# A minibinder for a UspA domain protein from Eggerthellaceae

The target is a protein from the bacterial family Eggerthellaceae that contains a universal stress protein A (UspA) domain. Its binding site consists of a strand near the C-terminus and the helices and loops around it.

Target sequence: MGIGGRRVFAALDETPAREAVARAALELAEDSGGHLLFGHIADALSREAAMTDLEALRRSAEERLEHHLADVLKAARGSRRLASFELIVEAGPAAQTVVRSLMLPFEPDLVVCGRCREARLHCRIATGVGAALLRAAPCSVLIVEGARRNGRA

Starting minibinder, 67 residues: MDRFHPKMYEYEAPDGTKLYFFDFPPPDGEKESKENREREEDVRKEIKKFMRRRSKEEDEDKEEKED

Predicted starting complex, target first:
């Protein structure tokens, strides 16, 4: 089970914290020579989902993620320190799908997910994904909160 | 400590990034093995190393002391 080290699952969303989550998970997986899964659920309950089919929804979400995380994905794909790396994007009810289709089948040793600190932006970890991961993870969970750029007034 | 009351560790880097690490005990009724304990300790050690590394990369002030 463990010659390659830890199995790290990162649940990525489309908030500004996504890059911090991805980079933390990558570094932690590399530190152990481990396995890394980046997972994202294209939300079947979104307005976008009402306007297209699930495969198109999934593809569009994957393209956005590839675009916004291009640098970290390139680093993960080119990493000589990882035993494995995958990016998996599925469509479905976000909380249920992330647990049943991504996290549990991967059997992680560490789960990483994000939290948005900027209340004025109405960032929503409260989509239930973070709570579902905390309730269902078979291992410890790391929450990454985005940095404040300046603490000064 | 149980799943409702995990041990939580909070880490803050100089750039303001916060990490919250939730350390869950094994589910009730399952015997905690040496392998599980060692795995969890290794995860905590890796988190500490990660936080120290980010502090040194982001911090030009040398105020931090590692333990």
């Amino acid at each position: 089970m463990g010659i390659g080290g830890r199995r790290v699952f990162a649940a990525l969303d489309e908030t500004p914290a996504r890059e911090a989550v991805a980079r933390a998970a990558l570094e932690l997986a590399e530190d152990s020579g481990g396995h890394l899964l980046f997972g994202h659920i294209a939300d079947a309950l979104s307005r976008e989902a009402a306007m297209t089919d699930l495969e198109a929804l999934r593809r569009s979400a994957e393209e956005r993620l590839e675009h916004h995380l291009a640098d970290v994905l390139k680093a993960a794909r080119g990493s000589r320190r990882l035993a494995s790396f995958e990016l998996i994007v599925e469509a479905g009810p976000a909380a249920q799908t992330v647990v049943r289709s991504l996290m549990l089948p991967f059997e992680p040793d560490l789960v990483v997910c994000g939290r948005c600190r900027e209340a004025r932006l109405h960032c929503r970890i409260a989509t239930g994904v973070g709570a579902a991961l905390l309730r269902a993870a078979p291992c410890s969970v790391l929450i990454v909160e985005g940095a404040r750029r300046n603490g000064r007034a | 400590m149980d799943r409702f009351h995990p041990k939580m560790y909070e880490y803050e880097a100089p750039d303001g990034t916060k990490l919250y690490f939730f350390d869950f005990p094994p589910p009730d009724g399952e015997k905690e093995s040496k392998e599980n304990r060692e795995r969890e300790e290794d995860v905590r050690k890796e988190i500490k190393k990660f936080m120290r590394r980010r502090s040194k990369e982001e911090d030009e002030d040398k105020e931090e002391k590692e333990d």

The binder's second strand pairs with target residues V141 to E145 through backbone hydrogen bonds, while its helix lies against the target helix bearing A24, E27, L28 and D31. All structures and binding changes are computed rather than measured, reflecting a model's assessment of each interface. Each design is built on the baseline, the best design so far, and compared with it.

## F50->W

Under F50->W, predicted binding to the target is essentially unaffected. In the binder's helix, F50 rests against target A24, E27 and L28. Tryptophan adds a hydrogen bond to E27, but both it and binder I47 lose contact with L28, so gain and loss may cancel. The starting design remains the baseline.

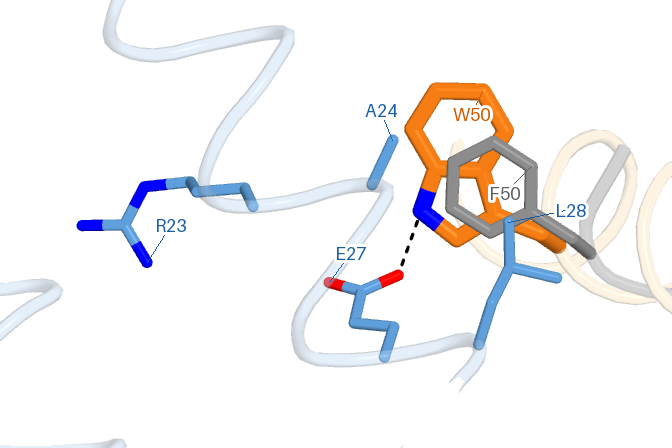
F50->W beside target R23, A24, E27 and L28, with the old side chain gray, the new one orange and target residues blue. Only one of the repeated predictions is pictured each time, with dashes for its possible hydrogen bonds; the text counts only contacts that most of the models share.

## F24->K/D42->N/I47->V

F24->K/D42->N/I47->V is predicted to make the binder superior to the baseline. In the loop after the pairing strand, F24 lies against target L134, S140 and V141. Lysine instead runs along C139 and S140 and hydrogen-bonds to the backbone of L134, R135 and A137. A target helix ends here, and exposed carbonyls at a helix end suit an ammonium group.

In the binder's helix, position 42 only grazes target R6 before and after, while valine at 47 exchanges target L28 and L142 for L110. Binder R54 gains a salt bridge to target E27. No single mutation can be credited, and all three are carried forward.

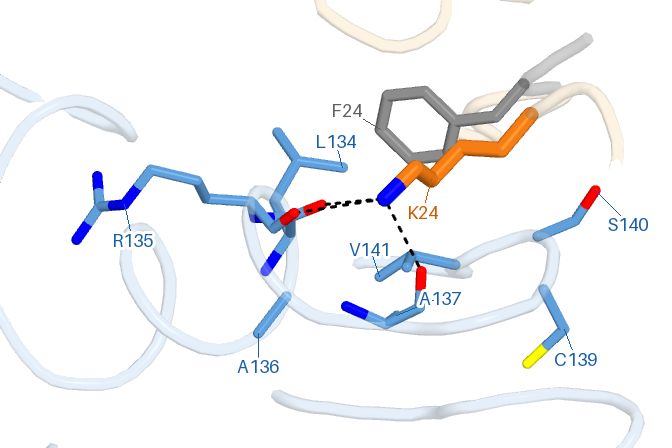
F24->K among target L134, R135, A137, C139, S140 and V141.

## P27->Q

P27->Q yields a binder expected to grip the target less firmly than the baseline. The loop proline brushes target P138, whereas glutamine finds no lasting partner, and binder K24 stops packing against target S140. Proline's rigidity may help position the lysine, and P27 stays.

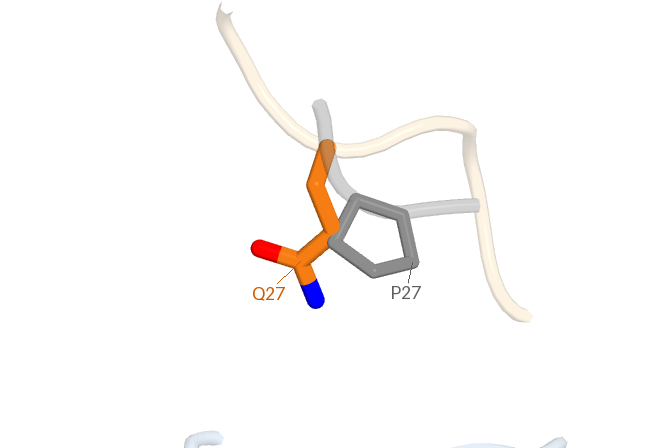
P27->Q, with the old binder laid onto the new pose and no target residue close enough to draw.

## G16->V

Under G16->V, modelled binding is worse. The backbone of this strand glycine hydrogen-bonds to target R117. Valine instead pairs with and packs against target A147, and the bridge from binder R54 to target E27 disappears. A branched residue may disfavor the backbone shape that glycine allows, and G16 is retained.

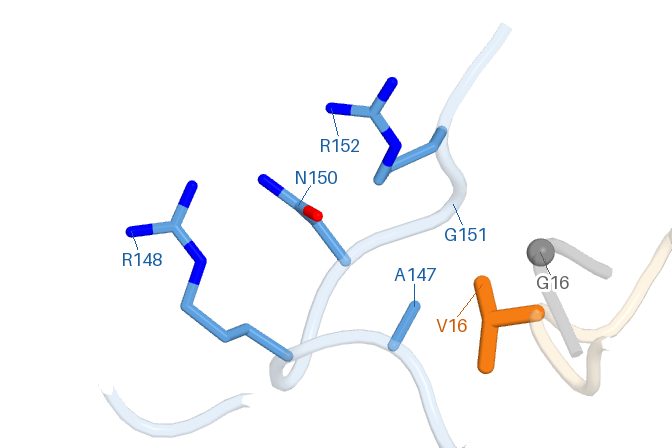
G16->V near target A147, R148, N150, G151 and R152.

## R3->M/G16->N/E35->I

In predicted binding, R3->M/G16->N/E35->I makes the design inferior to the baseline. Methionine loses the loop arginine's hydrogen bond to the backbone of target A137. Asparagine, like valine, gives up the bond to target R117, and it only skims A147. Binder helix position 35 makes no steady contact either way, and binder R54 again loses its salt bridge. The causes cannot be separated, and none of the mutations is kept.

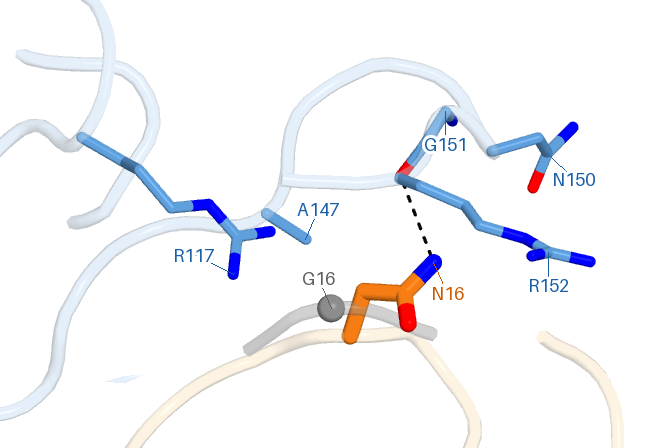
G16->N near target R117, A147, N150, G151 and R152.

## Y20->Q

Y20->Q yields a binder predicted to grip about as firmly as the baseline. The strand tyrosine lies across target I143 and E145 and hydrogen-bonds to the latter. Glutamine trades these contacts for a hydrogen bond to target R115 but preserves backbone pairing with I143, which may matter more. The baseline is unchanged.

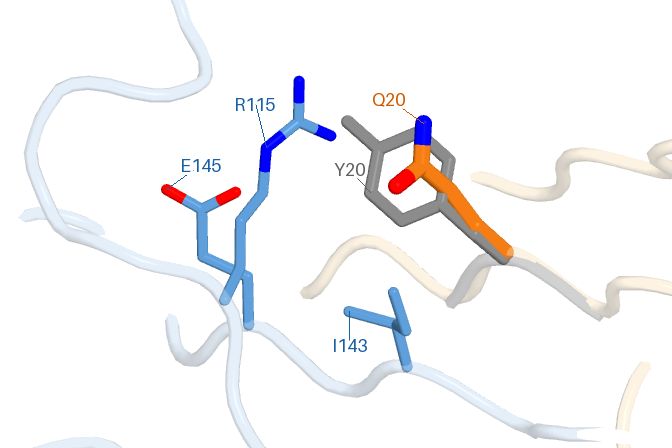
Y20->Q with target R115, I143 and E145.

## E35->Q

Under E35->Q, computed binding is about the same. Neither side chain at this helix position steadily engages the target, so removing the charge probably alters little at the interface. E35 stays.

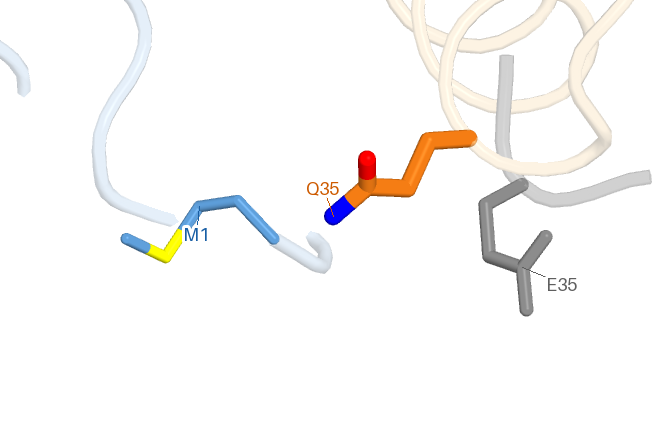
E35->Q with target M1.

## K18->S

K18->S is expected to leave the binder on par with the baseline. Serine removes a positive charge near target R117 and keeps the strand's backbone pairing with target E145. The lysine side chain seems dispensable, though relieving the possible repulsion brings no gain. K18 remains.

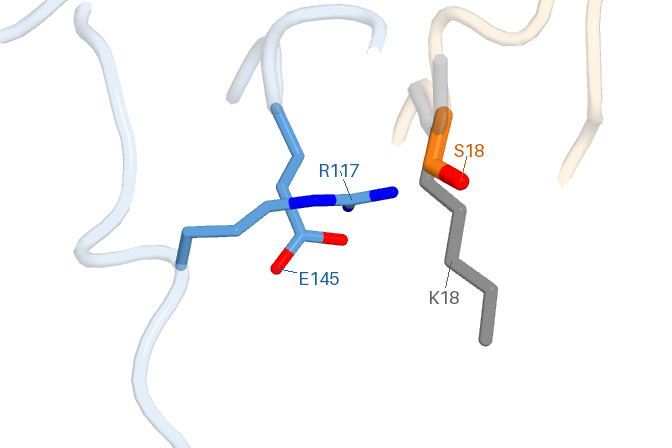
K18->S with target R117 and E145.

## L19->A

L19->A yields a binder modelled to grip more firmly than the baseline. Both side chains at this strand position touch target V144. With alanine, binder K18 adds packing and a backbone hydrogen bond to target E145, and binder M8 reaches target I125. Binder Y20, F50 and R54 lose side-chain contacts with target I143, L28 and E27, respectively. A methyl group may let the paired strands settle together more comfortably, and A19 is carried forward.

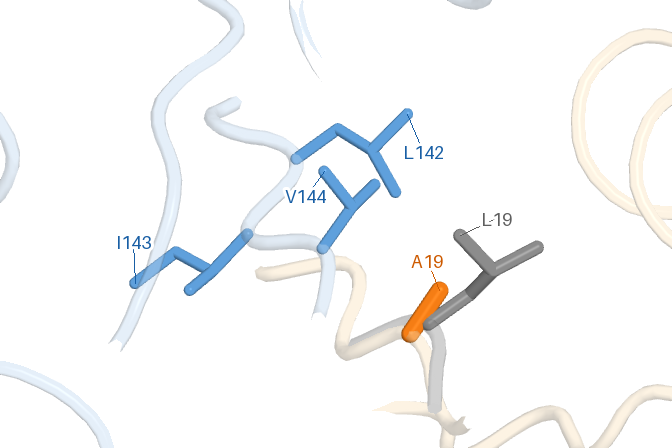
L19->A beside target L142, I143 and V144.

## E46->L

Under E46->L, predicted binding is better. The helix glutamate sits close to another negative charge, target D31. Leucine packs against L28 and D31, plausibly replacing repulsion with nonpolar contact. Farther away, binder D15 now lies against target R148 and hydrogen-bonds to its backbone, while binder T17 meets target R117. L46 joins the baseline.

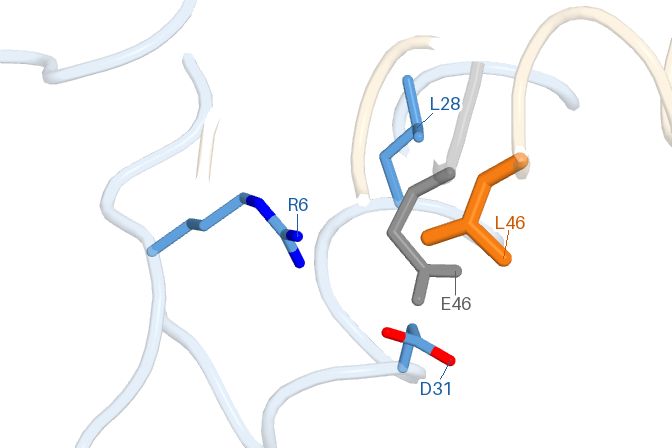
E46->L with target R6, L28 and D31.

## D59->K

In computed binding, D59->K leaves the design level with the baseline. Neither residue at this loop position holds a target contact. Binder D15 loses its hydrogen bond to target R148, and binder T17 and F50 lose packing with target R117 and E27, at no evident cost. The mutation is not kept.

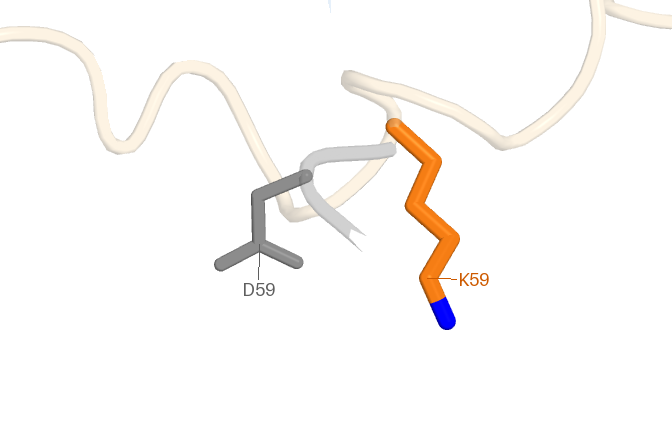
D59->K, with the old binder laid onto the new pose and no target residue near enough to show.

## K18->R/D23->L/E40->Q

K18->R/D23->L/E40->Q yields a binder predicted to grip far less firmly than the baseline. In the strand, arginine still pairs with target E145 but lacks lysine's additional backbone hydrogen bond. Binder loop position 23 still grazes target S140, and helix position 40 still hydrogen-bonds to it. The whole pose shifts, however: binder D15 and T17 leave target R148 and R117, while binder Y20 and R39 meet target E145 and G4. This design alone cannot assign the damage, and it is discarded.

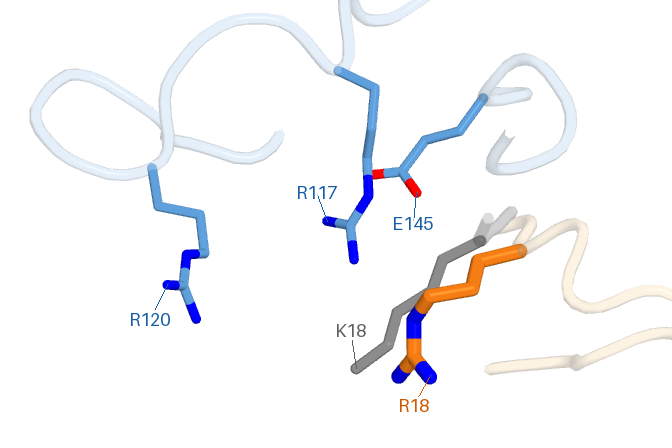
K18->R with target R117, R120 and E145.

## F50->W on the current baseline

Under F50->W, modelled binding is now worse. Phenylalanine covers target R23, A24 and E27. Tryptophan leaves R23, reaches L28 and L142, and hydrogen-bonds to E27, but binder D15 and T17 lose target R148 and R117. The larger ring, tolerated in the starting design, may fit less easily after the intervening mutations. F50 stays.

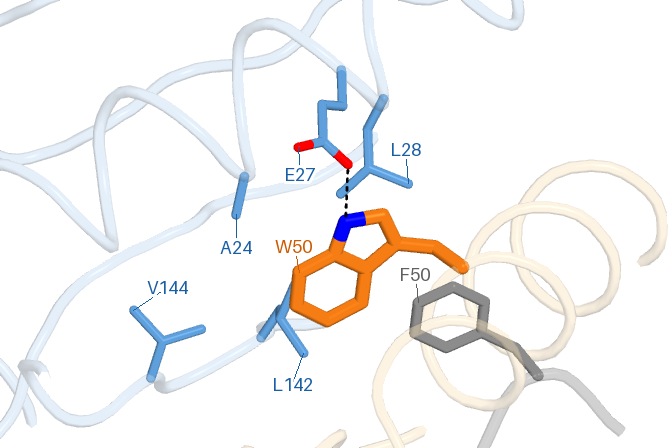
F50->W with target A24, E27, L28, L142 and V144, the old binder laid onto the new pose.

## E40->Q

E40->Q is predicted to make the binder inferior to the baseline. The helix glutamate's hydrogen bond to target S140 disappears, although binder D23 picks up that partner. Binder D15 and T17 again release target R148 and R117. Glutamine can bond to S140, as in the earlier combination, but a carboxylate may be the more dependable acceptor. E40 is retained.

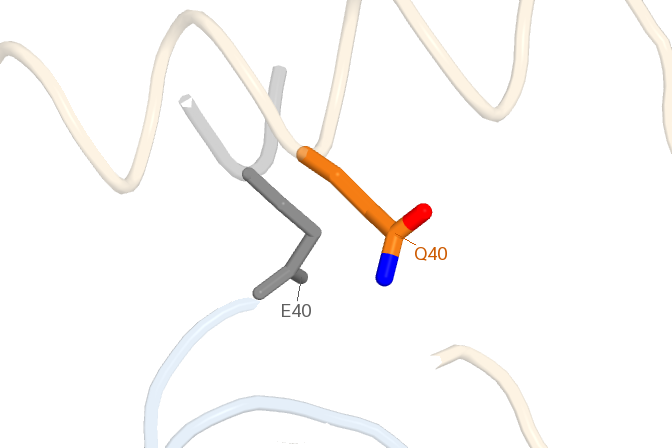
E40->Q, with the old binder laid onto the new pose and no target residue within drawing range.

## K18->R

K18->R alone yields a binder expected to grip far less firmly than the baseline. Arginine pairs with and packs against target E145, but the additional backbone bond is lost, as are the contacts of binder D15 and T17 with target R148 and R117. Since serine is tolerated on an earlier baseline, the bulky guanidinium may be at fault, though the contacts do not fully explain so large a drop. This mutation could account for the earlier combination's result, and K18 stays.

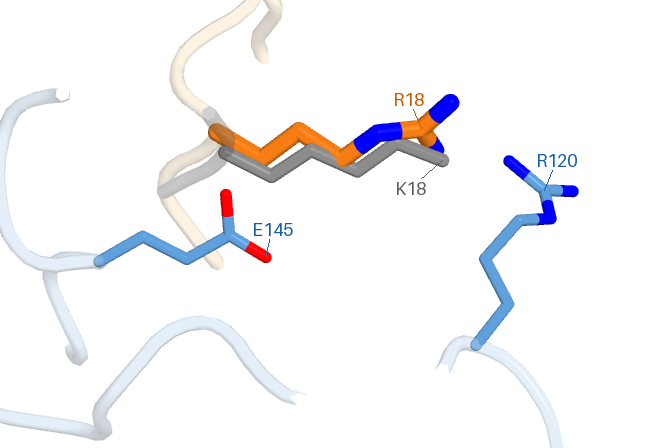
K18->R with target R120 and E145.

## N42->E

Under N42->E, predicted binding is worse. The helix asparagine lightly touches target R6 and D31, whereas glutamate holds neither, perhaps because D31 repels it. Binder D15 also leaves target R148, and binder K24 loses its bond to the backbone of target R135. N42 remains.

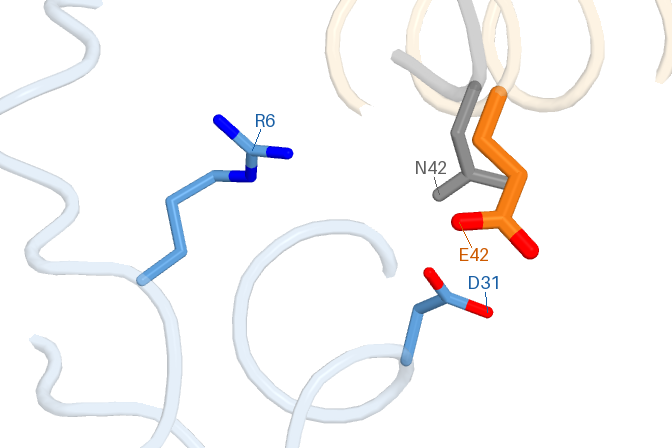
N42->E with target R6 and D31.

## F22->L

In modelled binding, F22->L makes the design inferior to the baseline. The strand phenylalanine spans target L134 and I143. Leucine keeps I143 and the pairing with target V141, but loses L134 and a backbone bond to S140. Binder K24 and R54 also lose packing, despite gains along the strand. The ring's reach probably suits this hydrophobic patch, and F22 stays.

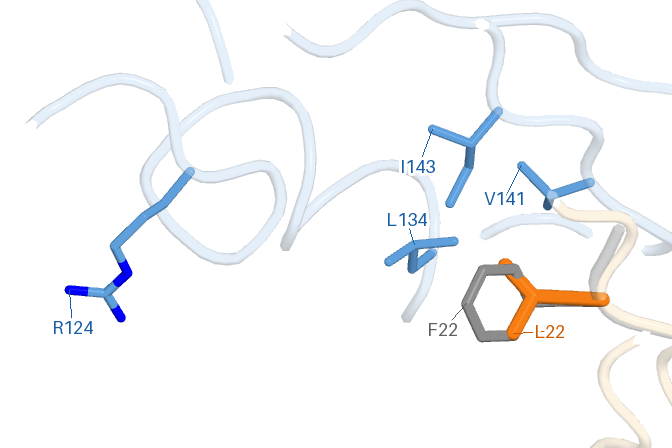
F22->L with target R124, L134, V141 and I143.

## D23->H

D23->H yields a binder computed to grip about as firmly as the baseline. Either loop residue only skims target S140. Its binder neighbors lose hydrogen bonds, F22 to target S140 and K24 to target L134 and R135, and the contacts do not explain why this is tolerated. The baseline is unchanged.

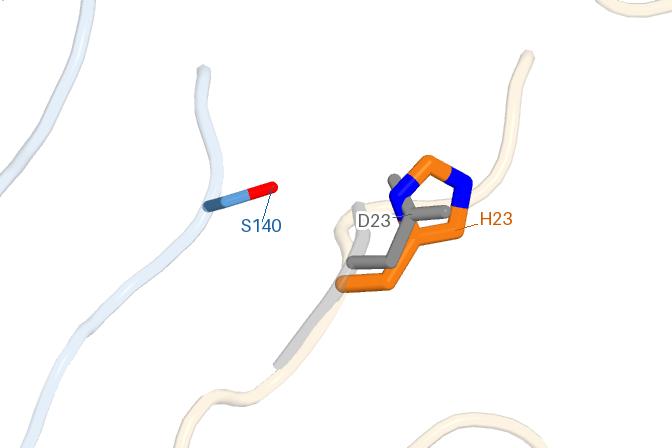
D23->H beside target S140.

## D15->N/E40->Q/R54->V

Under D15->N/E40->Q/R54->V, predicted binding is worse. Asparagine loses the loop aspartate's hold on target R148, perhaps for lack of negative charge, and binder T17 leaves target R117. In the helix, glutamine keeps the bond to target S140, but the short valine lacks arginine's contacts with target A147 and the E145 backbone. Since E40->Q is unfavorable alone, the cost of the other mutations is uncertain. None is kept.

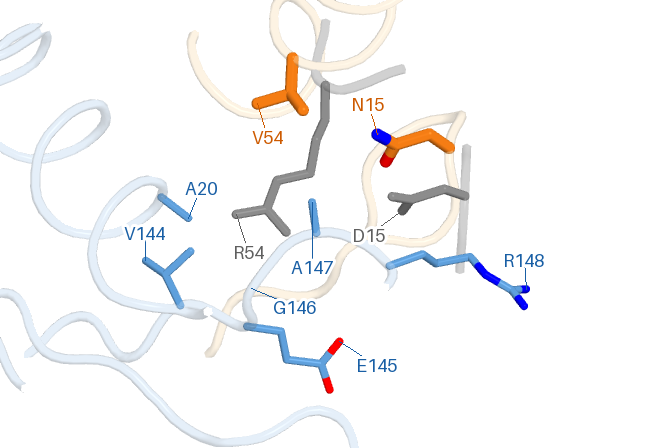
R54->V and D15->N with target A20, V144, E145, G146, A147 and R148.

## The resulting design

The best design overall carries L19->A/F24->K/D42->N/E46->L/I47->V. It is predicted to bind far better than the starting design, and its interface is modelled with confidence.

Final sequence: MDRFHPKMYEYEAPDGTKAYFFDKPPPDGEKESKENREREENVRKLVKKFMRRRSKEEDEDKEEKED

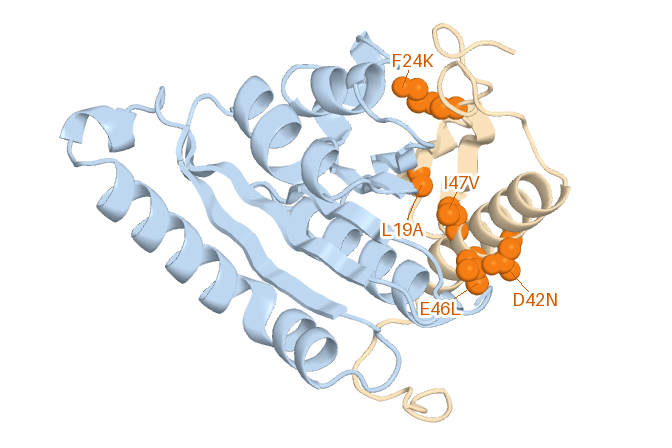
The final complex, with the target pale blue, the binder pale orange and side chains that differ from the start as orange spheres.

## What the target asks of a binder

The predictions favor a binder strand whose positions 18, 20 and 22 pair with the backbone of target E145, I143 and V141. They prefer glycine at binder position 16, a small alanine at 19 against target V144, and phenylalanine at 22 across target L134 and I143. On the baseline where they are tested, serine at binder position 18 and glutamine at 20 are tolerated. In the following loop, the predictions favor P27 and a lysine at 24 that reaches the carbonyls ending a target helix, although K24 is tested only alongside N42 and V47.

Along the binder's helix, they favor glutamate at 40 for target S140, a neutral residue at 42, leucine at 46 against target L28, and phenylalanine at 50 over target A24 and E27. They disfavor acidic side chains near target D31, tryptophan at binder position 50 in the refined interface, leucine at 22 and, most strongly, arginine at 18.